Designing a Minibinder Against a Host Attachment Protein

The target is the host attachment protein from Gammaproteobacteria.

Target sequence: MTILVLVADGAYAKLYTTRSQTGELDLWEECTHSASRLKNAELTADGPGIGQDSSGQGRHSMGHENQAHQHEAQQFAVELAAKLHSSIADDVHKIYLIAPPRFLGRLRDAISPQVQKRVAAEIDHDLVRHSAADIRGHLPQYL

Starting binder sequence: MSEEELKERVSRYLRAFAVMAEDVLEEFEKRGLTEEERAEVFALFYNLAELYASDFDSEEAFVKFFEARLRRYLENLLEDR

This is the structural model for those sequences.
């Protein structure tokens, strides 16, 4: 009987498991949704050219970066939902979701009915960069 | 259910999903969805639909589940512009 804990934000996620309702979390997998996935087309720009262009700077205030990051987060939530669905083996009994409120909403919209039935709690907190011990402390003492 | 029967059900569900999704995406193209966005969103949701299909007992429930979520995804995408 396995308990699964997803800790995520729009760019990074960690999946923990435990078979103990009172024990520690075991890191099972880490997932990233890097900007490089969103910018694959830009990675194929004209080869390395002449080294670097200490010339340009205007690498700032690209209005479209915010849209790309928000679209990227929505896409990441769908990908995580798919991973949760694929990860619910017959042995997974309970799922805990930990994410900032907006990202929790995106996850909720994407998860399958089978995953939803196993969700015991949603904790709207940004803990993705915290240790397993710290994360465990934000969960119910009895899972 | 035999594996062959399950594959046929999944195939039927995915065809129904594709018909619905194309209609929804055409509607959103009139509201500014780009061709690149359309292709990306269709692929994303088709893969998700393929993954979830075996857990549905009804084509109607399957299509309804995905239409609601596809529409919400697209509304968010246009609002975030």
């Amino acid at each position: 009987m396995t308990i699964l804990v997803l800790v995520a934000d729009g760019a990074y996620a960690k999946l923990y498991t435990t078979r103990s309702q009172t024990g520690e979390l075991d890191l099972w997998e880490e997932c990233t949704h890097s900007a490089s996935r969103l910018k694959n087309a830009e990675l194929t720009a004209d080869g390395p050219g002449i080294g670097q262009d200490s010339s340009g700077q205007g690498r700032h205030s690209m209005g479209h970066e915010n849209q790309a990051h928000q679209h990227e987060a929505q896409q990441f939530a769908v990908e995580l939902a798919a991973k949760l669905h694929s990860s619910i083996a017959d042995d997974v009994h309970k799922i805990y979701l930990i994410a900032p409120p907006r990202f929790l909403g995106r996850l909720r919209d994407a998860i399958s009915p089978q995953v939803q039935k196993r969700v015991a709690a949603e904790i709207d907190h940004d803990l993705v960069r915290h240790s397993a011990a710290d994360i465990r402390g934000h969960l119910p003492q009895y899972l | 259910m035999s594996e062959e029967e399950l594959k046929e059900r999944v195939s039927r569900y995915l065809r129904a999903f594709a018909v619905m999704a194309e209609d929804v995406l055409e509607e959103f193209e009139k509201r500014g969805l780009t061709e690149e966005e359309r292709a990306e969103v269709f692929a994303l949701f088709y893969n998700l639909a393929e993954l979830y299909a075996s857990d549905f007992d009804s084509e109607e429930a399957f299509v309804k589940f995905f239409e609601a979520r596809l529409r919400r995804y697209l509304e968010n995408l246009l609002e975030d512009r």

Every structure and binding effect described here comes from computation, not measurement.

What happens when the binder takes the substitutions F42Y and N76E? F42, in its second helix, has no steady contact with the target, while N76, in its third, hydrogen-bonds to target Q74.

Prediction: The pair is expected to help, and both substitutions enter the working design. Y42 still finds no partner, but E76 rests against target Q74 and forms salt bridges with R102 and R106. Placing an acid beside these arginines is the likely benefit, although neither substitution is tested alone.

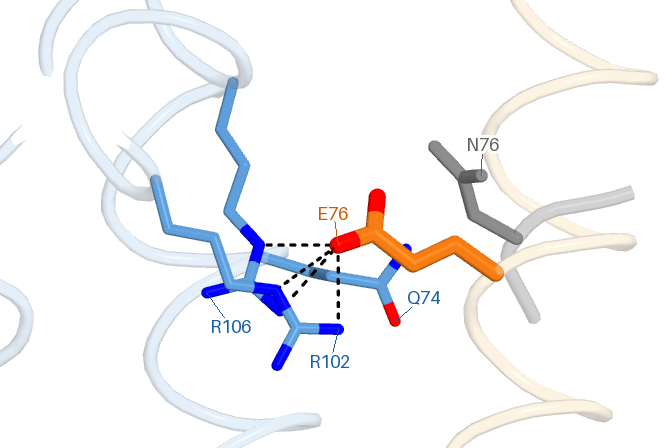
N76E with target Q74, R102 and R106, showing the old side chain in gray, the new one in orange and target residues in blue. In every panel, a dashed line is a polar contact in that particular model; the discussion ignores those that don't recur across predictions.

How does the working design respond to L48I with F56A? Binder L48, in the second helix, lies against target V78 and A82, and loop residue F56 meets target P113.

Prediction: The variant comes out far behind and is dropped. It has no reliable bound arrangement to inspect. Isoleucine's branching near the backbone, the loss of the aromatic ring, or both could be responsible.

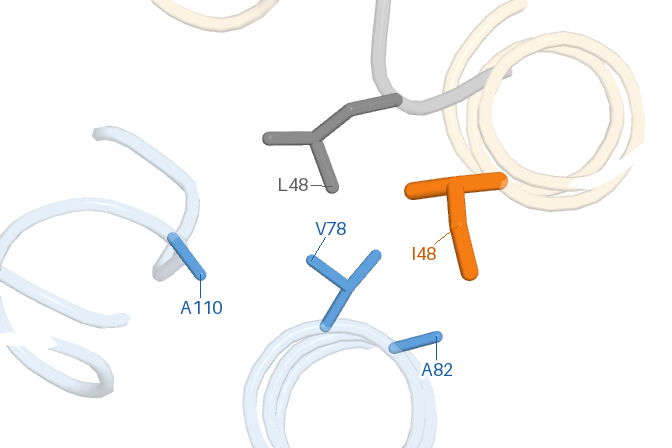
L48I with target V78, A82 and A110.

What about L51N alone? This leucine in the binder's second helix touches target A82 and H85.

Prediction: The substitution is expected to hurt, so L51 stays. N51 makes a backbone hydrogen bond with target H85 but gives up the leucine's packing, suggesting that nonpolar contact is worth more here.

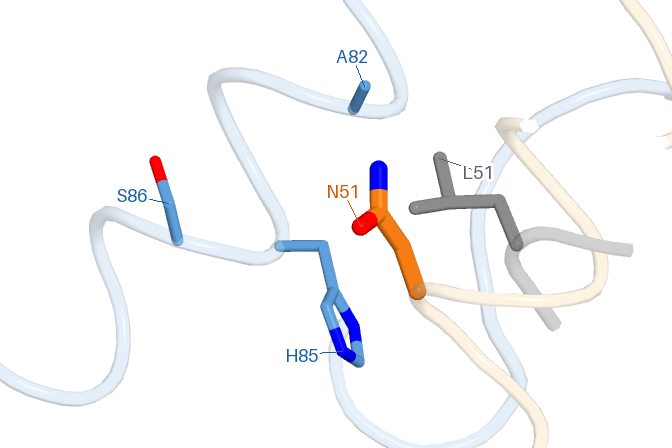
L51N with target A82, H85 and S86.

Where do L44R and E76N lead? Binder L44, in the second helix, sits against target Q75 and V78, while binder E76 touches target Q74 and pairs with R102 and R106.

Prediction: Together they are predicted to diminish binding sharply, and neither is kept. R44 holds on to target Q75 and gains a salt bridge with E79 but leaves V78, and N76 returns to hydrogen-bonding target Q74. The binder shifts, and its R69 lets go of target D109. Lost nonpolar packing and lost arginine pairing may both contribute.

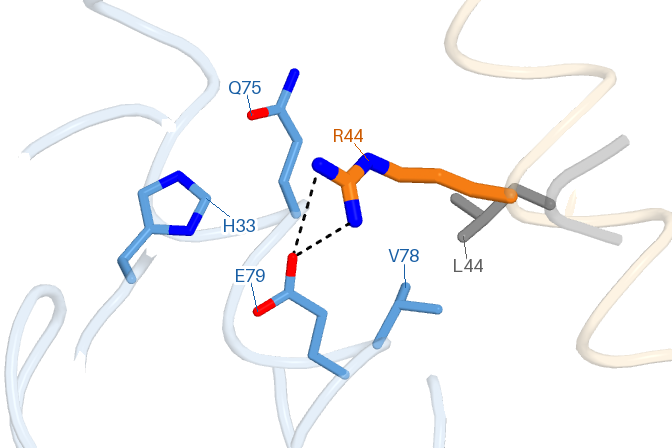
L44R with target H33, Q75, V78 and E79.

What if L48I comes with D55Y? Binder L48 contacts target V78 and A82, and D55, at the end of the same helix, hydrogen-bonds to target H85 and touches Q114.

Prediction: This pair is expected to hurt badly, leaving the working design unchanged. No dependable complex emerges. L48I has now appeared twice with that result, which casts suspicion on it without separating it from its companions.

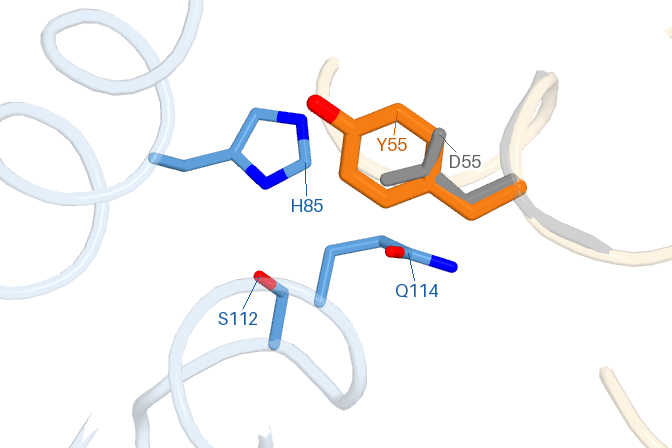
D55Y, laid onto the earlier design's pose, with target H85, S112 and Q114.

How do L44Q and E76N fare? Again, binder L44 starts against target Q75 and V78, and binder E76 against target Q74, R102 and R106.

Prediction: They come out far behind and are set aside. Q44 preserves the leucine's contacts and adds a hydrogen bond to the backbone of target Q75. N76 bonds to target Q74 but forms no salt bridges, and binder L77 loses target H71. An amide may suit the target's valine poorly, but the accompanying reversal at position 76 prevents a firm attribution.

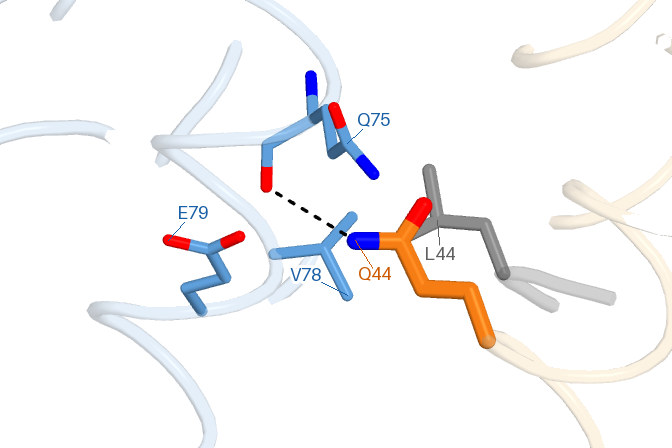
L44Q with target Q75, V78 and E79.

What follows from L51F with R81S? Binder L51 lies on target A82 and H85, whereas R81, the binder's last residue, only grazes target Q67.

Prediction: Binding is predicted to diminish greatly, so both are discarded. The binder cannot be placed with confidence. Since R81 offers little contact to lose, crowding by the rigid ring at position 51 is the more plausible cause, though unproven.

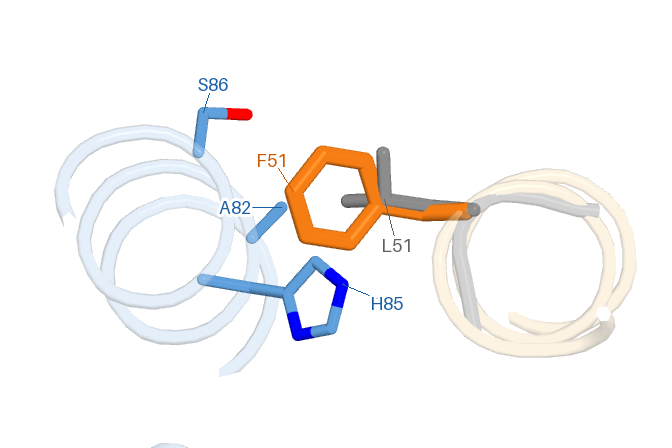
L51F, laid onto the earlier design's pose, with target A82, H85 and S86.

What does L44F do by itself? It puts an aromatic ring where the binder's leucine meets target Q75 and V78.

Prediction: It is expected to hurt severely, and L44 remains. No trustworthy bound position is found. Both side chains are hydrophobic, so the trouble probably lies in the ring's size or shape.

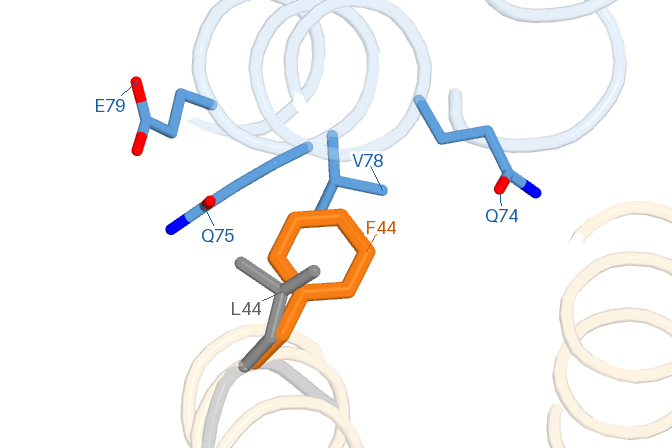
L44F, laid onto the earlier design's pose, with target Q74, Q75, V78 and E79.

And the same exchange one helical turn along, L48F? Here the binder's leucine rests on target V78 and A82.

Prediction: This variant falls far behind the working design and is not kept. F48 touches target V78 and A110, and the binder moves. Binder L44 gains target Q74 and binder Y73 gains target Q70. However, L44 leaves target V78, binder L51 leaves target H85, and binder Y52 loses its hydrogen bond to target S112. The ring seems to fit only by unsettling its neighbors.

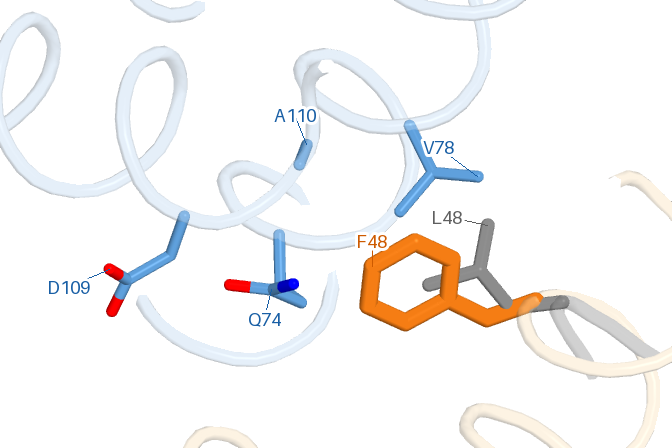
L48F with target Q74, V78, D109 and A110, the old binder laid onto the new pose.

What does reversing a charge with R81E do? The binder's terminal arginine only brushes target Q67.

Prediction: The two designs come out about level, and R81 stays. E81 settles against target Q67 and H71, but contacts made by a presumably mobile chain end may be worth little.

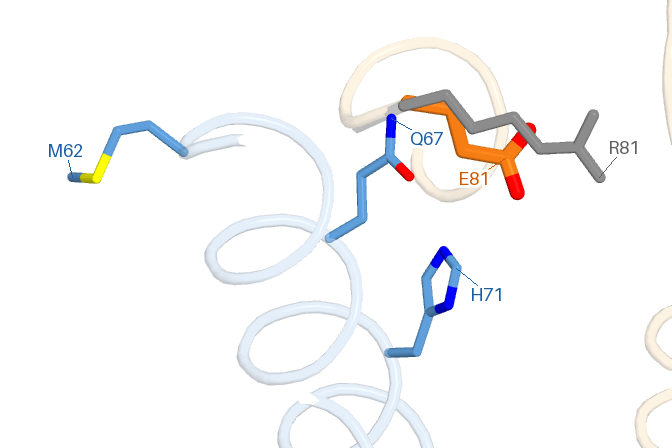
R81E with target M62, Q67 and H71.

How about Y52F, which removes a hydroxyl group? Binder Y52, in the second helix, nestles against target H85, I111 and S112 and hydrogen-bonds to the backbone of A110 and S112.

Prediction: The substitution is predicted to diminish binding markedly, so tyrosine is retained. F52 packs against the same residues but cannot make the hydrogen bonds. This round points to the hydroxyl as an anchor, probably satisfying target backbone groups otherwise left without a partner.

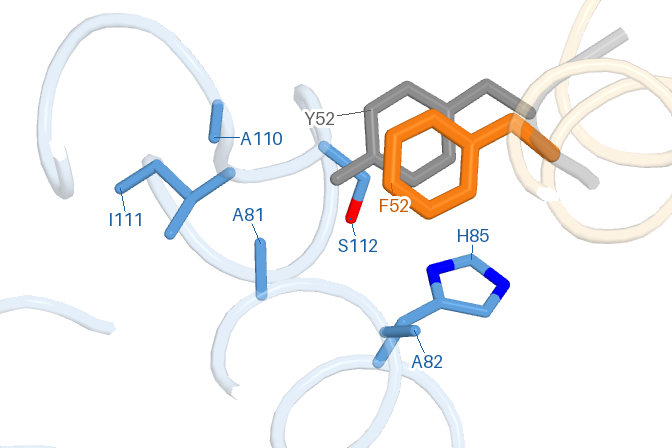
Y52F with target A81, A82, H85, A110, I111 and S112.

What comes of R72N and L77V, both in the binder's third helix? R72 leans on target D109 and forms a salt bridge with it, and L77 touches target H71.

Prediction: The pair comes out behind and is dropped. V77 still reaches target H71, while N72 has no lasting contact. The missing salt bridge is the likelier cost, though valine's lower preference for helices could add to it.

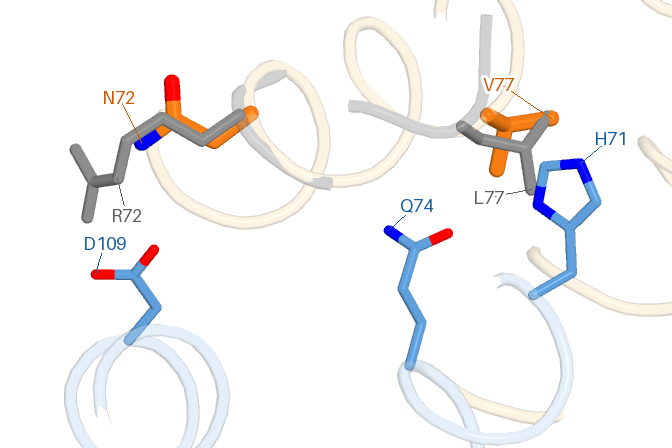
L77V and R72N with target H71, Q74 and D109.

Which way do E37D and D55L move the design? Binder E37, early in the second helix, has no regular target partner, while D55 hydrogen-bonds to target H85 and touches Q114.

Prediction: They are expected to hurt, and neither carries forward. D37 gains a hydrogen bond to target H71, but L55 merely rests on target H85. Binder L44 trades target V78 for H71 and Q74, binder L48 trades target A82 for A110, and binder L51 loses target H85. The lost polar bond or the rearranged packing may outweigh the gains.

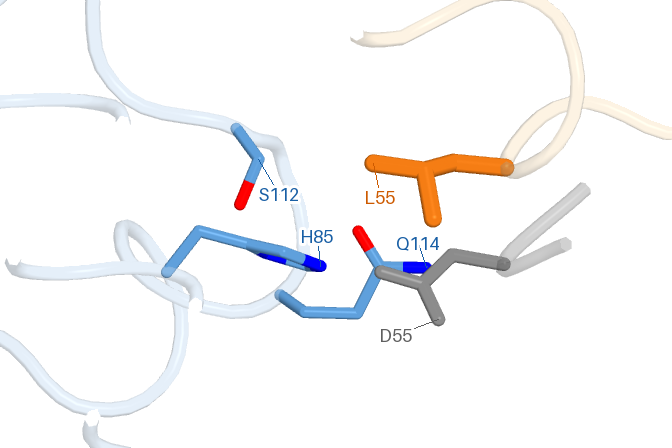
D55L with target H85, S112 and Q114.

What if that position stays polar, with D55S alone? Serine is shorter than the binder aspartate that reaches target H85 and Q114, and it is uncharged.

Prediction: The variant comes out far behind, so D55 stays. S55 makes a backbone hydrogen bond with target Q114 but loses H85. Binder D80 gains a hydrogen bond to target Q70, while binder L48 loses target A82 and binder Y73 loses target V78 and its backbone bond with Q74. Neither serine nor leucine reproduces the hydrogen bond to target H85, suggesting that it matters.

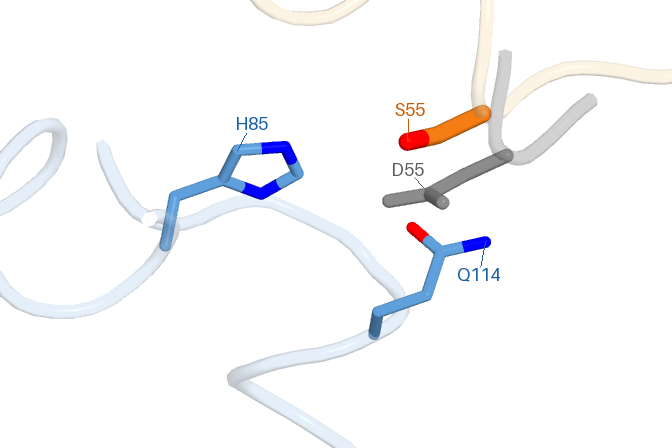
D55S with target H85 and Q114.

What is the effect of N47F? This asparagine in the binder's second helix makes no consistent contact with the target.

Prediction: It is predicted to boost binding, and F47 joins the working design. The ring covers target V78 and A82, and binder L48 moves from target A82 to A110. Binder L44 gains target Q74, and the contacts of binder D80 and Y73 change just as in the previous round, so those changes alone cannot explain either outcome. Phenylalanine probably helps here because it adds nonpolar contact without replacing a well-fitted leucine.

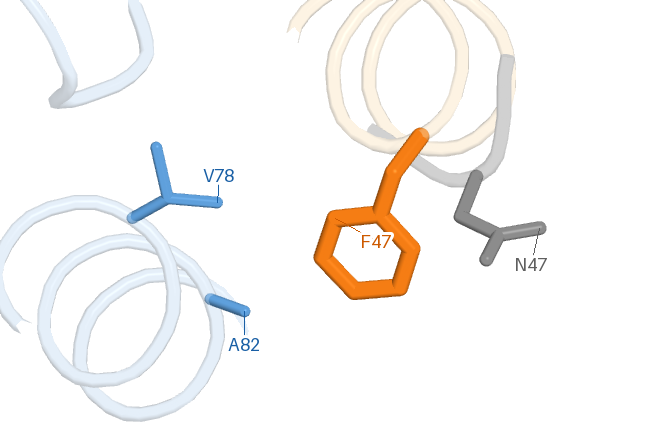
N47F with target V78 and A82.

With F47 in place, how do L51M and E76V compare? Binder L51 contacts target A82 and H85, and E76 now pairs only with target R106.

Prediction: They are expected to hurt considerably, and both are rejected. M51 keeps the leucine's partners, whereas V76 holds no steady contact. Binder L77 regains target H71, and binder L44 loses target Q74. Losing the salt bridge is a plausible cause, consistent with the E76N rounds, but methionine's share is unknown.

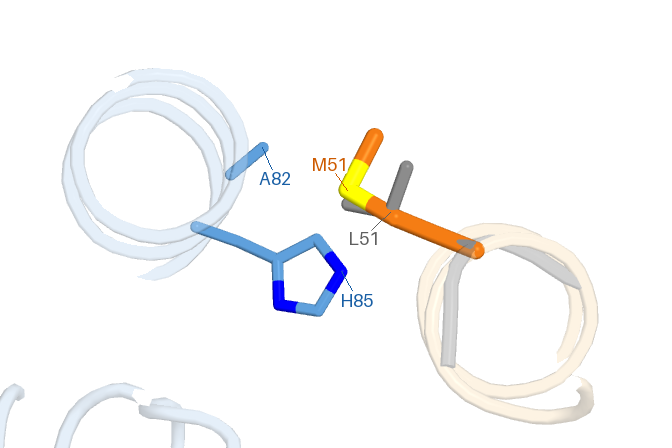
L51M with target A82 and H85, the old binder laid onto the new pose.

The best design overall carries F42Y, N47F and N76E. It comes out far ahead of the start in the prediction, with a confidently modelled interface.

Final binder sequence: MSEEELKERVSRYLRAFAVMAEDVLEEFEKRGLTEEERAEVYALFYFLAELYASDFDSEEAFVKFFEARLRRYLEELLEDR

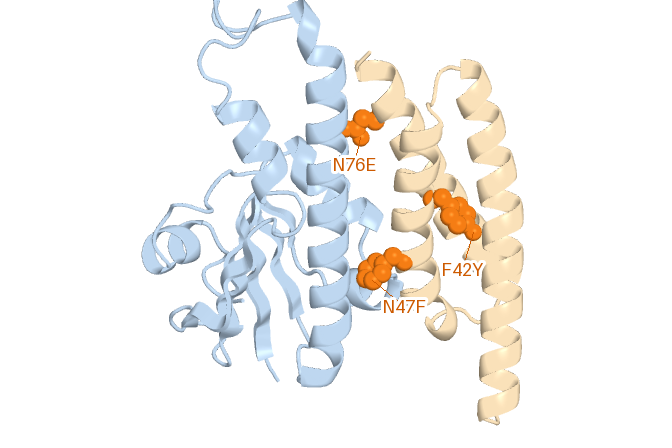
The whole final complex, with the target in pale blue, the binder in pale orange and the side chains that differ from the start as orange spheres.

What, then, does this target want from a binder? The predictions favor leucines at binder positions 44, 48 and 51 and phenylalanine at 47, together covering the target surface around V78 and A82. They favor tyrosine at 52, whose hydroxyl bonds to the target backbone at A110 and S112, and aspartate at 55 for target H85. With less certainty, since the evidence comes from paired substitutions, they favor complementary charges: binder E76 opposite target R106, and binder R72 opposite target D109. Binder F56 and F65 against target P113, and binder R69 against target D109, also persist, although none is tested alone.

The predictions argue against aromatic rings at binder positions 44 and 48, and possibly 51, as well as asparagine at 51, serine at 55 and removal of the hydroxyl at 52. Extra contact at the binder's tail makes little difference. Added bulk is favored at position 47, where it reaches nonpolar target surface while the key leucines and polar anchors are retained.